Scientist: How does a small helical binder hold on to a surface where exposed aromatic and aliphatic side chains lie among lysines, arginines and open backbone groups? That is the problem posed by this site on the putative septation protein SpoVG from Aquificota.

The target sequence is: MKITDVKIYPFDTGRIGGRVRAVADITIEDTFIIKGIKLVESKHGGLFITFPKKMSSKGVYVDIIQSLDNDFTEQVRRAVVDKYKEIMGIE

The starting minibinder, 69 residues long, is: QSIIDYFFSDEMLRVMREPFGENGDRAFRQWRRMARAAMEAAGASDSSDSEEIENIIMEAFDDFIAQNQ

Co-folded model of the target and the binder:
Amino acid sequence: MKITDVKIYPFDTGRIGGRVRAVADITIEDTFIIKGIKLVESKHGGLFITFPKKMSSKGVYVDIIQSLDNDFTEQVRRAVVDKYKEIMGIE
Amino acid sequence: QSIIDYFFSDEMLRVMREPFGENGDRAFRQWRRMARAAMEAAGASDSSDSEEIENIIMEAFDDFIAQNQ
């Protein structure tokens, strides 16, 4: 599967002690968009992504989309991180 | 100035302008309304836990983005 666009909202929660650095929407095969992916900084450094979730009736977050392919998950992470760094000018 | 006030700040206006182009000012005004309402409904303050504040504000931001595509 091919990622054909990435849109970054550089919404950063670091100033309030949060770990979110951006929100991303990705377009796959010019066909559909996964919206609301979060770019998150770990406590030990490094950037990872989380796919969209919703709150269940039991008060637990559940994924509304999952990747069954670890190589594709890494492709998404790399595409989001690369676009984020491009927009931020690598500061 | 309150740390929570950051989400209502001019720095956030830049975030809204870039992905929304000409609609950036309108998007920013809507964001301010939605963010304030979310924080008030949850009773959040500067003394609230930062993870709690992050969850509240990220849910509001997701809703805002969904409404402004």
């Amino acid at each position: 599967m091919k990622i054909t666009d990435v849109k970054i909202y550089p919404f950063d929660t670091g100033r309030i002690g949060g770990r979110v650095r951006a929100v991303a929407d990705i377009t796959i095969e010019d066909t559909f968009i996964i919206k609301g992916i979060k770019l998150v900084e770990s406590k030990h450094g490094g950037l990872f992504i989380t796919f969209p979730k919703k709150m269940s009736s039991k008060g637990v977050y559940v994924d509304i989309i999952q990747s069954l392919d670890n190589d594709f998950t890494e492709q998404v992470r790399r595409a989001v991180v690369d676009k984020y760094k491009e927009i931020m000018g690598i500061e | 100035q309150s740390i929570i006030d950051y989400f209502f700040s001019d720095e956030m206006l830049r975030v809204m302008r870039e992905p929304f182009g000409e609609n950036g000012d309108r998007a920013f005004r809507q964001w301010r309304r939605m963010a304030r309402a979310a924080m008030e409904a949850a009773g959040a303050s500067d003394s609230s836990d930062s993870e709690e504040i992050e969850n509240i504000i990220m849910e509001a931001f997701d809703d805002f983005i969904a409404q402004n595509q």

Colleague: It has to cover the greasy parts while giving nearby polar groups suitable partners. Any effect on binding we discuss, like every structure, is computed rather than measured. Each step edits the best design so far, the template, and is compared with it.

Scientist: What does Phe7→Gly do in the binder's first helix?

Colleague: It is predicted to be neutral, so the template stays. The ring lies against target Phe11 and Ile16, whereas glycine only grazes target Asp12. Binder Phe8 moves onto target Phe11, which may compensate.

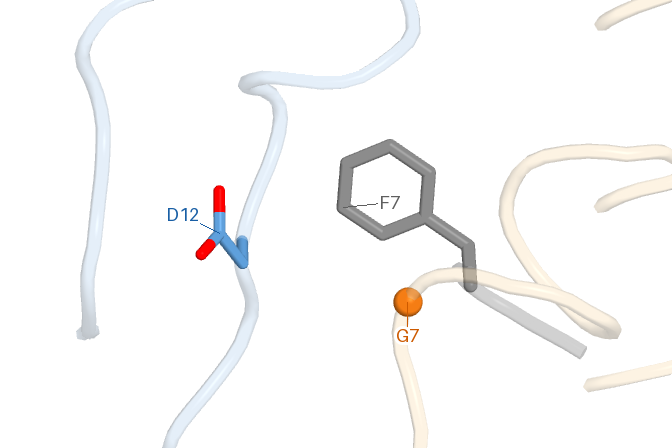
Phe7→Gly near target Asp12, with the old binder laid onto the new pose; the old side chain is gray, the new residue orange and the target's residues blue. Dashes in these pictures mark polar contacts in a single prediction; the description keeps to bonds found in a majority of the models.

Scientist: And Ile3→Val, in the same helix?

Colleague: It ranks about level and is not kept. Both side chains touch target Ile16, so the extra carbon of isoleucine seems dispensable.

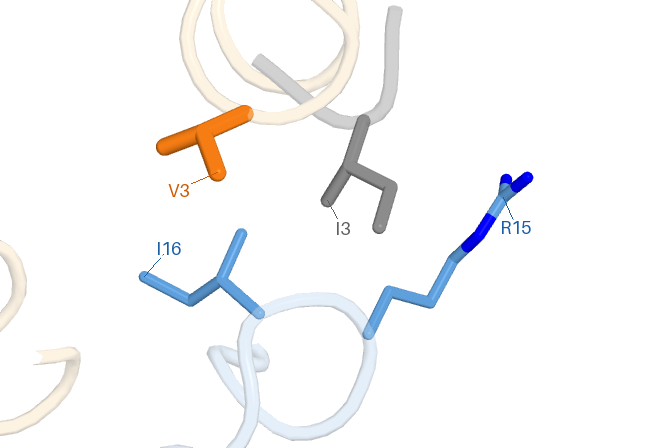
Ile3→Val beside target Arg15 and Ile16.

Scientist: What about Glu54→Gln in the fourth helix?

Colleague: Computed binding goes down. The glutamate hydrogen-bonds to target Thr13 and the backbone of target Arg19 and Val20, while the glutamine variant cannot be placed reliably. A carboxylate probably suits this loop better than an amide, since both its oxygens can accept bonds from backbone NH groups.

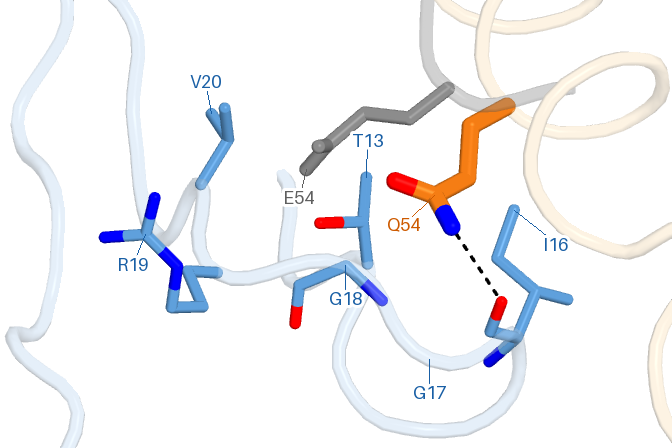
Glu54→Gln with target Thr13, Gly18, Arg19 and Val20.

Scientist: Further along that helix, how does Phe61→Arg fare?

Colleague: It scores below the template. The phenylalanine rests on target Tyr9, Phe11 and Val23. The arginine variant has no dependable pose, but a charge is plausibly unwelcome on that hydrophobic patch.

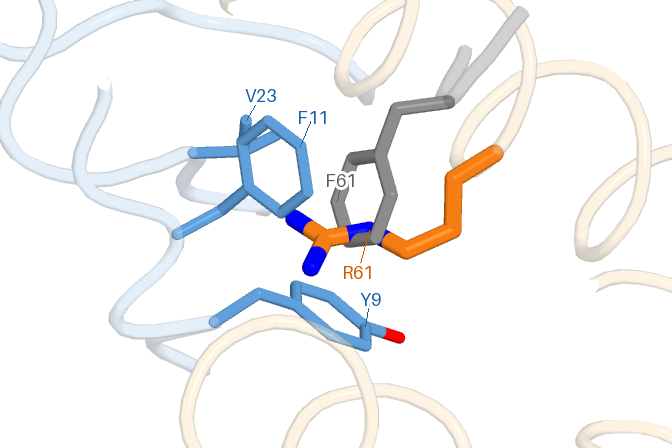
Phe61→Arg laid onto the earlier design's pose, with target Tyr9, Phe11 and Val23.

Scientist: What comes of Glu18→His in the second helix?

Colleague: The ranking hardly moves, and glutamate stays. Histidine settles against target Ile87, which glutamate only brushes, but the closer contact brings no evident gain.

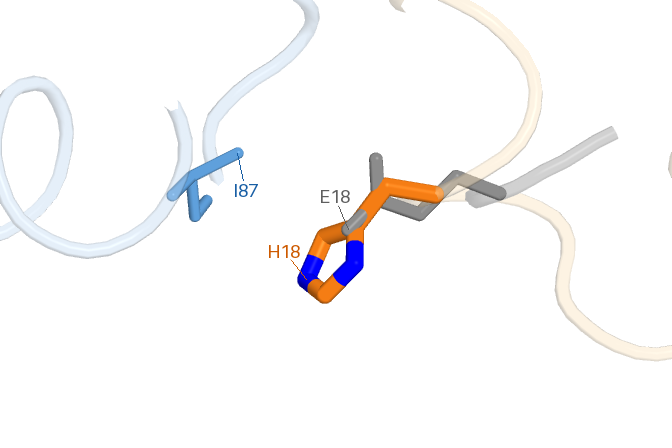
Glu18→His next to target Ile87.

Scientist: And Phe20→His + Ser50→Ala, in the second and fourth helices?

Colleague: Together they rank far worse, and the binder's placement becomes uncertain. In the template, Phe20 leans on target Tyr9, while Ser50 skims target Ile16 and Gly17. A more polar ring or a missing hydroxyl could be responsible; this step cannot separate them.

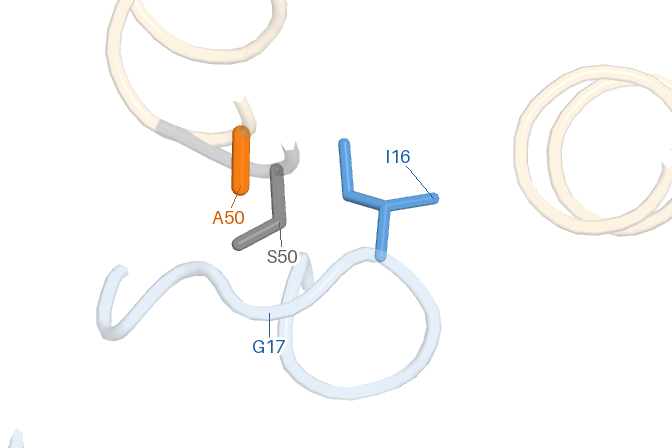
Ser50→Ala beside target Ile16 and Gly17.

Scientist: How does the binder take Phe61→Ile?

Colleague: Computed binding is about unchanged, so phenylalanine remains. Isoleucine keeps target Phe11 but loses target Tyr9 and Val23. Binder Phe64 and Ile65 replace Ile57 and Met58 against target Phe11, so repacking may absorb the change.

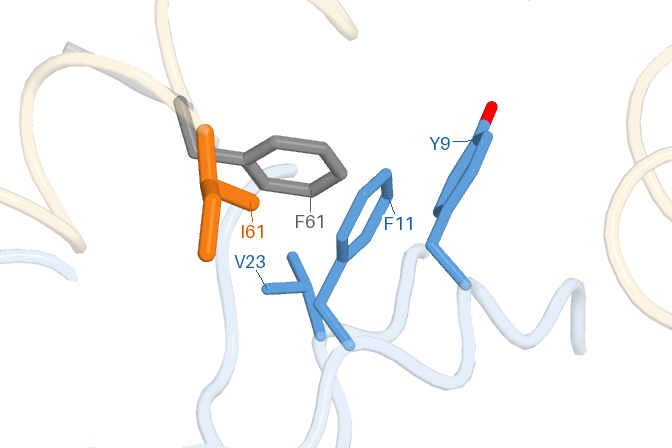
Phe61→Ile with target Tyr9, Phe11 and Val23.

Scientist: What of Glu11→Gln in the second helix?

Colleague: It is predicted to be neutral and is not adopted. The salt bridge to target Arg15 disappears and glutamine finds no lasting partner, suggesting that this ion pair contributes little.

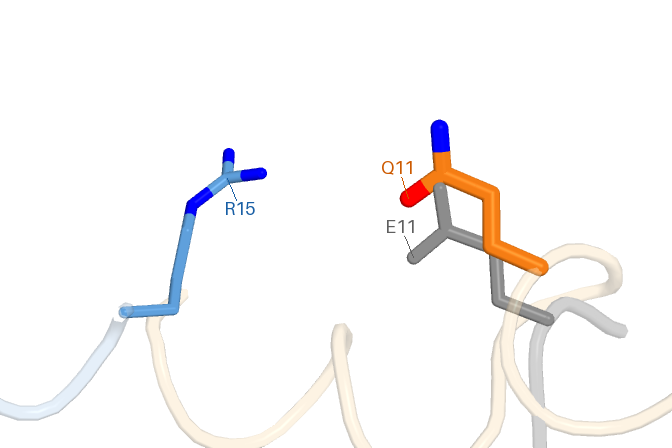
Glu11→Gln near target Arg15.

Scientist: What happens with Pro19→Met + Ile65→Met, in the second and fourth helices?

Colleague: The pair scores above the template and replaces it. Both positions touch target Tyr9 before and after, although proline's backbone hydrogen bond to target Lys7 goes. Binder Phe20 and Phe61 leave that tyrosine, and binder Ser50 gains a hydrogen bond to the backbone of target Gly17. Flexible methionines may fit the ring better, but neither can be credited alone.

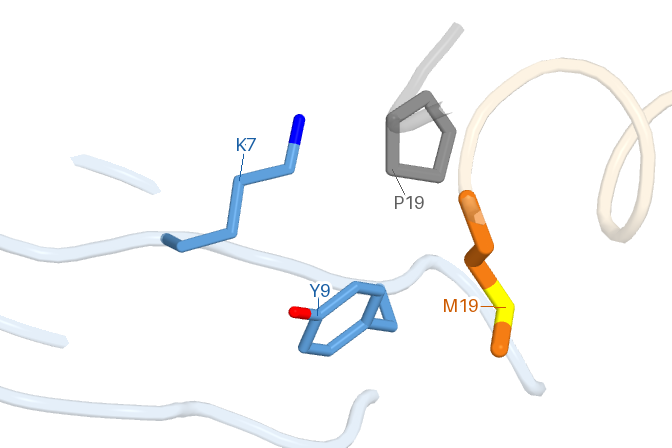
Pro19→Met with target Lys7 and Tyr9.

Scientist: With those methionines in place, what does Glu54→Asp do?

Colleague: It is expected to reduce affinity. Aspartate keeps the hydrogen bonds to target Thr13 and the backbone of target Arg19 and Val20. However, binder Ser50 loses target Gly17, and binder Glu11 loses target Arg15. Perhaps the shorter side chain reaches the loop only at a cost to the surrounding fit.

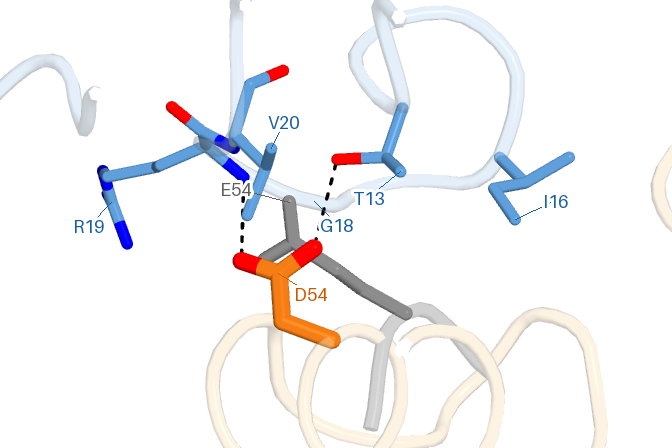
Glu54→Asp among target Thr13, Gly18, Arg19 and Val20.

Scientist: And Phe61→Ile on this template?

Colleague: Here it ranks worse. The ring contacts target Phe11 and Val23, whereas isoleucine meets target Phe11, Val20 and Lys38 as the binder shifts. The links to target Arg15 and Gly17 break again. An edit tolerated in one background can be costly in another.

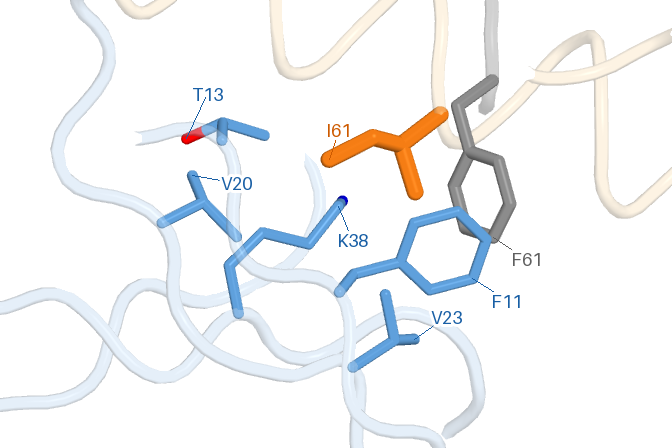
Phe61→Ile with target Phe11, Val20, Val23 and Lys38.

Scientist: How about Ile3→Gln + Met58→Gln, in the first and fourth helices?

Colleague: That is predicted to be deleterious, and the binder sits differently. Position 3 lets go of target Ile16. Met58 lies against target Phe11, Val20 and Lys38, while Gln58 instead touches target Arg19 and hydrogen-bonds to the backbone of target Gly17. Lost hydrophobic packing is a likely cause, though each edit's share is unknown.

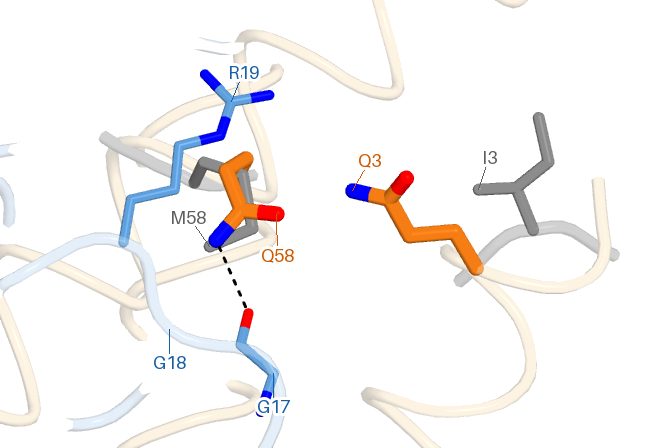
Ile3→Gln + Met58→Gln with target Gly17, Gly18 and Arg19, the old binder laid onto the new pose.

Scientist: Where does Val15→Leu, in the second helix, come out?

Colleague: About even with the template, which keeps valine. Leucine extends the contact from target Pro10 to target Tyr9 and Phe11 as well, but touching more surface does not necessarily raise predicted affinity.

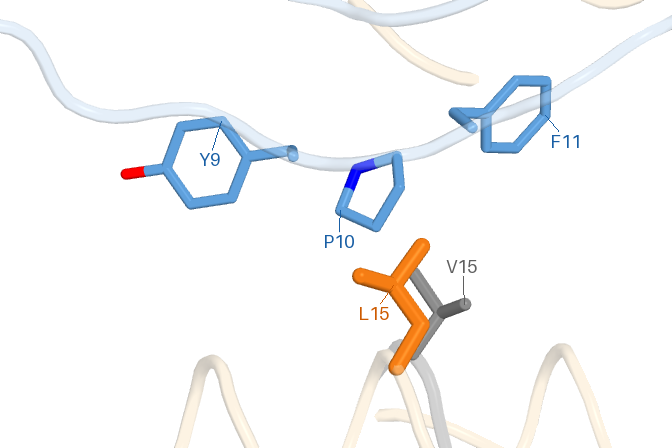
Val15→Leu with target Tyr9, Pro10 and Phe11.

Scientist: And Glu59→Gln in the fourth helix?

Colleague: Computed binding goes up, and the edit is carried forward. Glutamate hydrogen-bonds to target Tyr61, while glutamine rests against it. Binder Glu18, Phe61 and Asp62 gain contacts with target Tyr9, Lys38 and Lys53, respectively, although binder Gln69 stops packing against target Lys35. A neutral amide may be easier to settle beside the ring than a carboxylate, which holds water tightly.

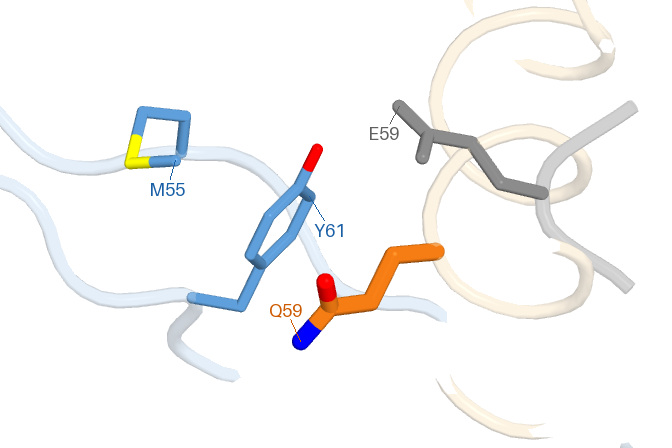
Glu59→Gln beside target Met55 and Tyr61.

Scientist: What do Met19→Arg + Gln59→Trp do to that template?

Colleague: They score below it. The new arginine retains target Tyr9 and forms a salt bridge with target Asp25, and tryptophan reaches target Lys53 as well as Tyr61. Meanwhile, binder Met58 loses target Val20 and binder Phe61 loses target Lys38. Those losses may outweigh the additions, but neither edit is tested alone.

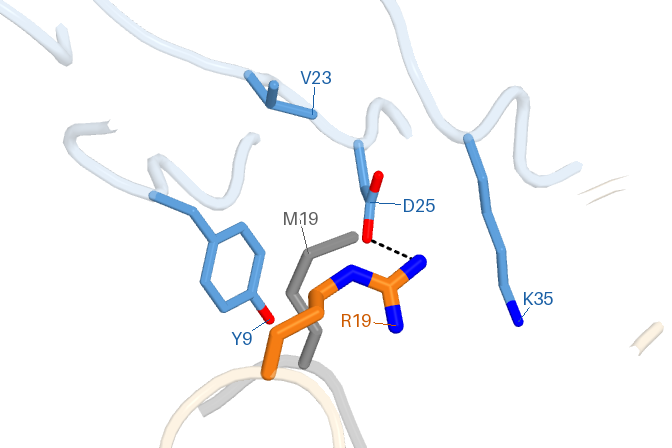
Met19→Arg with target Tyr9, Val23, Asp25 and Lys35.

Scientist: And Phe7→Met + Val15→Thr, in the first two helices?

Colleague: Computed binding goes down sharply. Position 7 keeps target Phe11 but trades target Thr13 for Ile16. Val15, by now against target Phe11, gives way to a threonine that hydrogen-bonds to the backbone of target Pro10. The fourth helix also loses contacts with target Lys38, Lys53 and Tyr61, so the pair may disturb the fit well beyond its own positions.

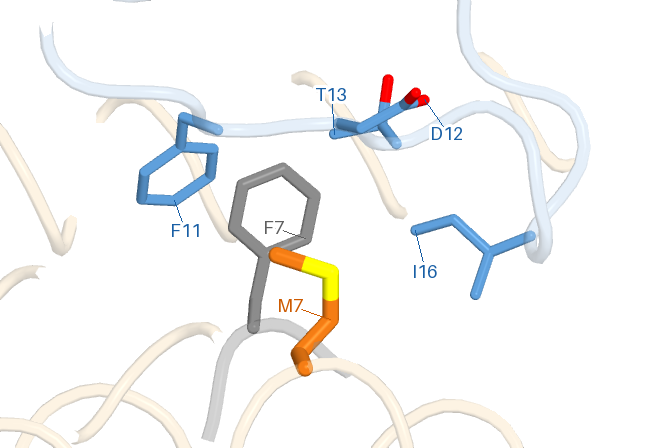
Phe7→Met with target Phe11, Asp12, Thr13 and Ile16.

Scientist: How does the binder respond to Glu11→Thr?

Colleague: It ranks far worse. In this template the glutamate lies against target Phe11, whereas threonine has no stable contact. The binder shifts, and its Tyr6, Glu18 and Gln59 lose contacts with target Asp12, Tyr9 and Tyr61, respectively. Glutamine also lacks a partner yet is neutral on the starting design, so the cause may be the changed background or threonine's branching, which suits helices poorly.

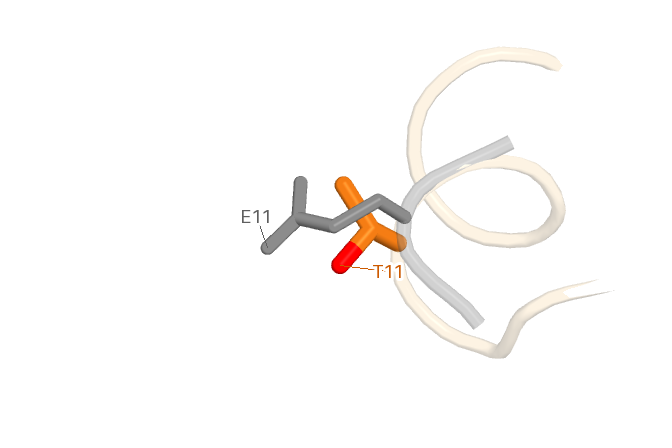
Glu11→Thr, the old binder laid onto the new pose, with no target residue close enough to draw.

Scientist: And Glu11→Arg?

Colleague: That is predicted to be beneficial and joins the template. Instead of packing against target Phe11, arginine hydrogen-bonds to the backbone of target Pro10 and Phe11. Binder Tyr6 also bonds to that Phe11 backbone, and binder Met19 reaches target Val23, though binder Phe61 loses target Lys38. A long donor reaching backbone carbonyls apparently outweighs the like charge of nearby target Arg15.

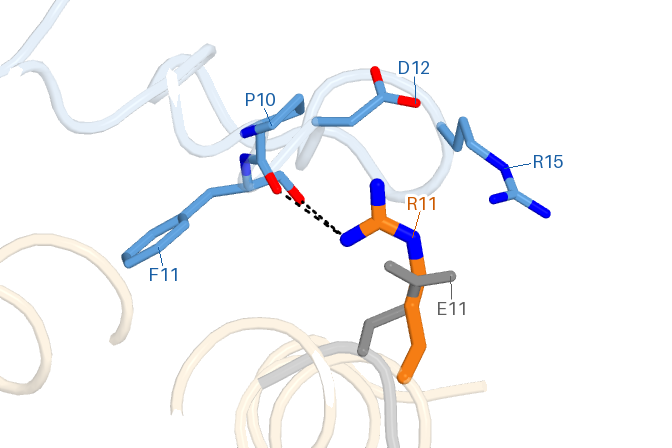
Glu11→Arg with target Pro10, Phe11, Asp12 and Arg15.

Scientist: What follows from Phe7→Met + Gln59→Glu?

Colleague: They are expected to reduce affinity greatly, so the template stands. The pose shifts, and position 7 leaves target Phe11 and Thr13 for Ile16. Gln59 lies against target Tyr61 and bonds to it through its own backbone, while glutamate scarcely reaches it. Glutamate has already ranked below glutamine here, and Met7 appears in both of the recent pairs that fall steeply, but never alone.

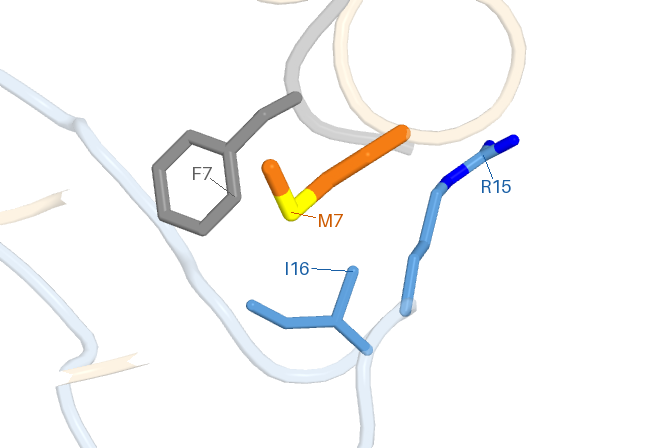
Phe7→Met near target Arg15 and Ile16, the old binder laid onto the new pose.

Scientist: Which design is best overall?

Colleague: The one carrying Glu11→Arg + Pro19→Met + Glu59→Gln + Ile65→Met. It ranks far better than the start, and its interface is predicted with confidence.

Its sequence is: QSIIDYFFSDRMLRVMREMFGENGDRAFRQWRRMARAAMEAAGASDSSDSEEIENIIMQAFDDFMAQNQ

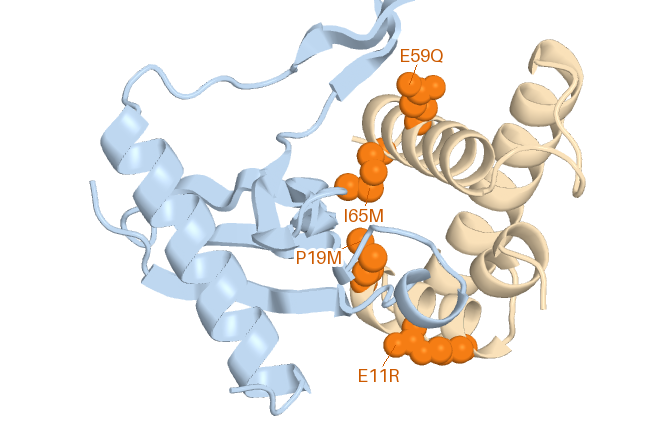
The whole final complex, with the target pale blue, the binder pale orange and the side chains that differ from the start as orange spheres.

Scientist: So what does this target want from a binder?

Colleague: The predictions favor a hydrophobic cover over target Phe11, supplied by binder Phe7, Met12, Val15, Trp31, Met58 and Phe61. Binder Met19, introduced together with Met65, extends it over target Tyr9 and Val23.

Around that cover, they favor polar side chains that reach the target's backbone: glutamate at binder position 54 and arginine at 11, accompanied by Tyr6. Neutral glutamine is preferred at binder position 59, against target Tyr61. Binder Glu51 pairs with target Arg19 and Lys43, and binder Asp62 with target Lys38, although no step tests those bridges.

They disfavor shortening or neutralizing binder Glu54, threonine at 11, and arginine at 61, where isoleucine is also costly once the methionines are present. Evidence from paired edits alone argues for caution with Met7 and with polar replacements at binder positions 3, 15, 19, 20 and 58. An added contact is best judged by what happens to the rest of the modelled interface.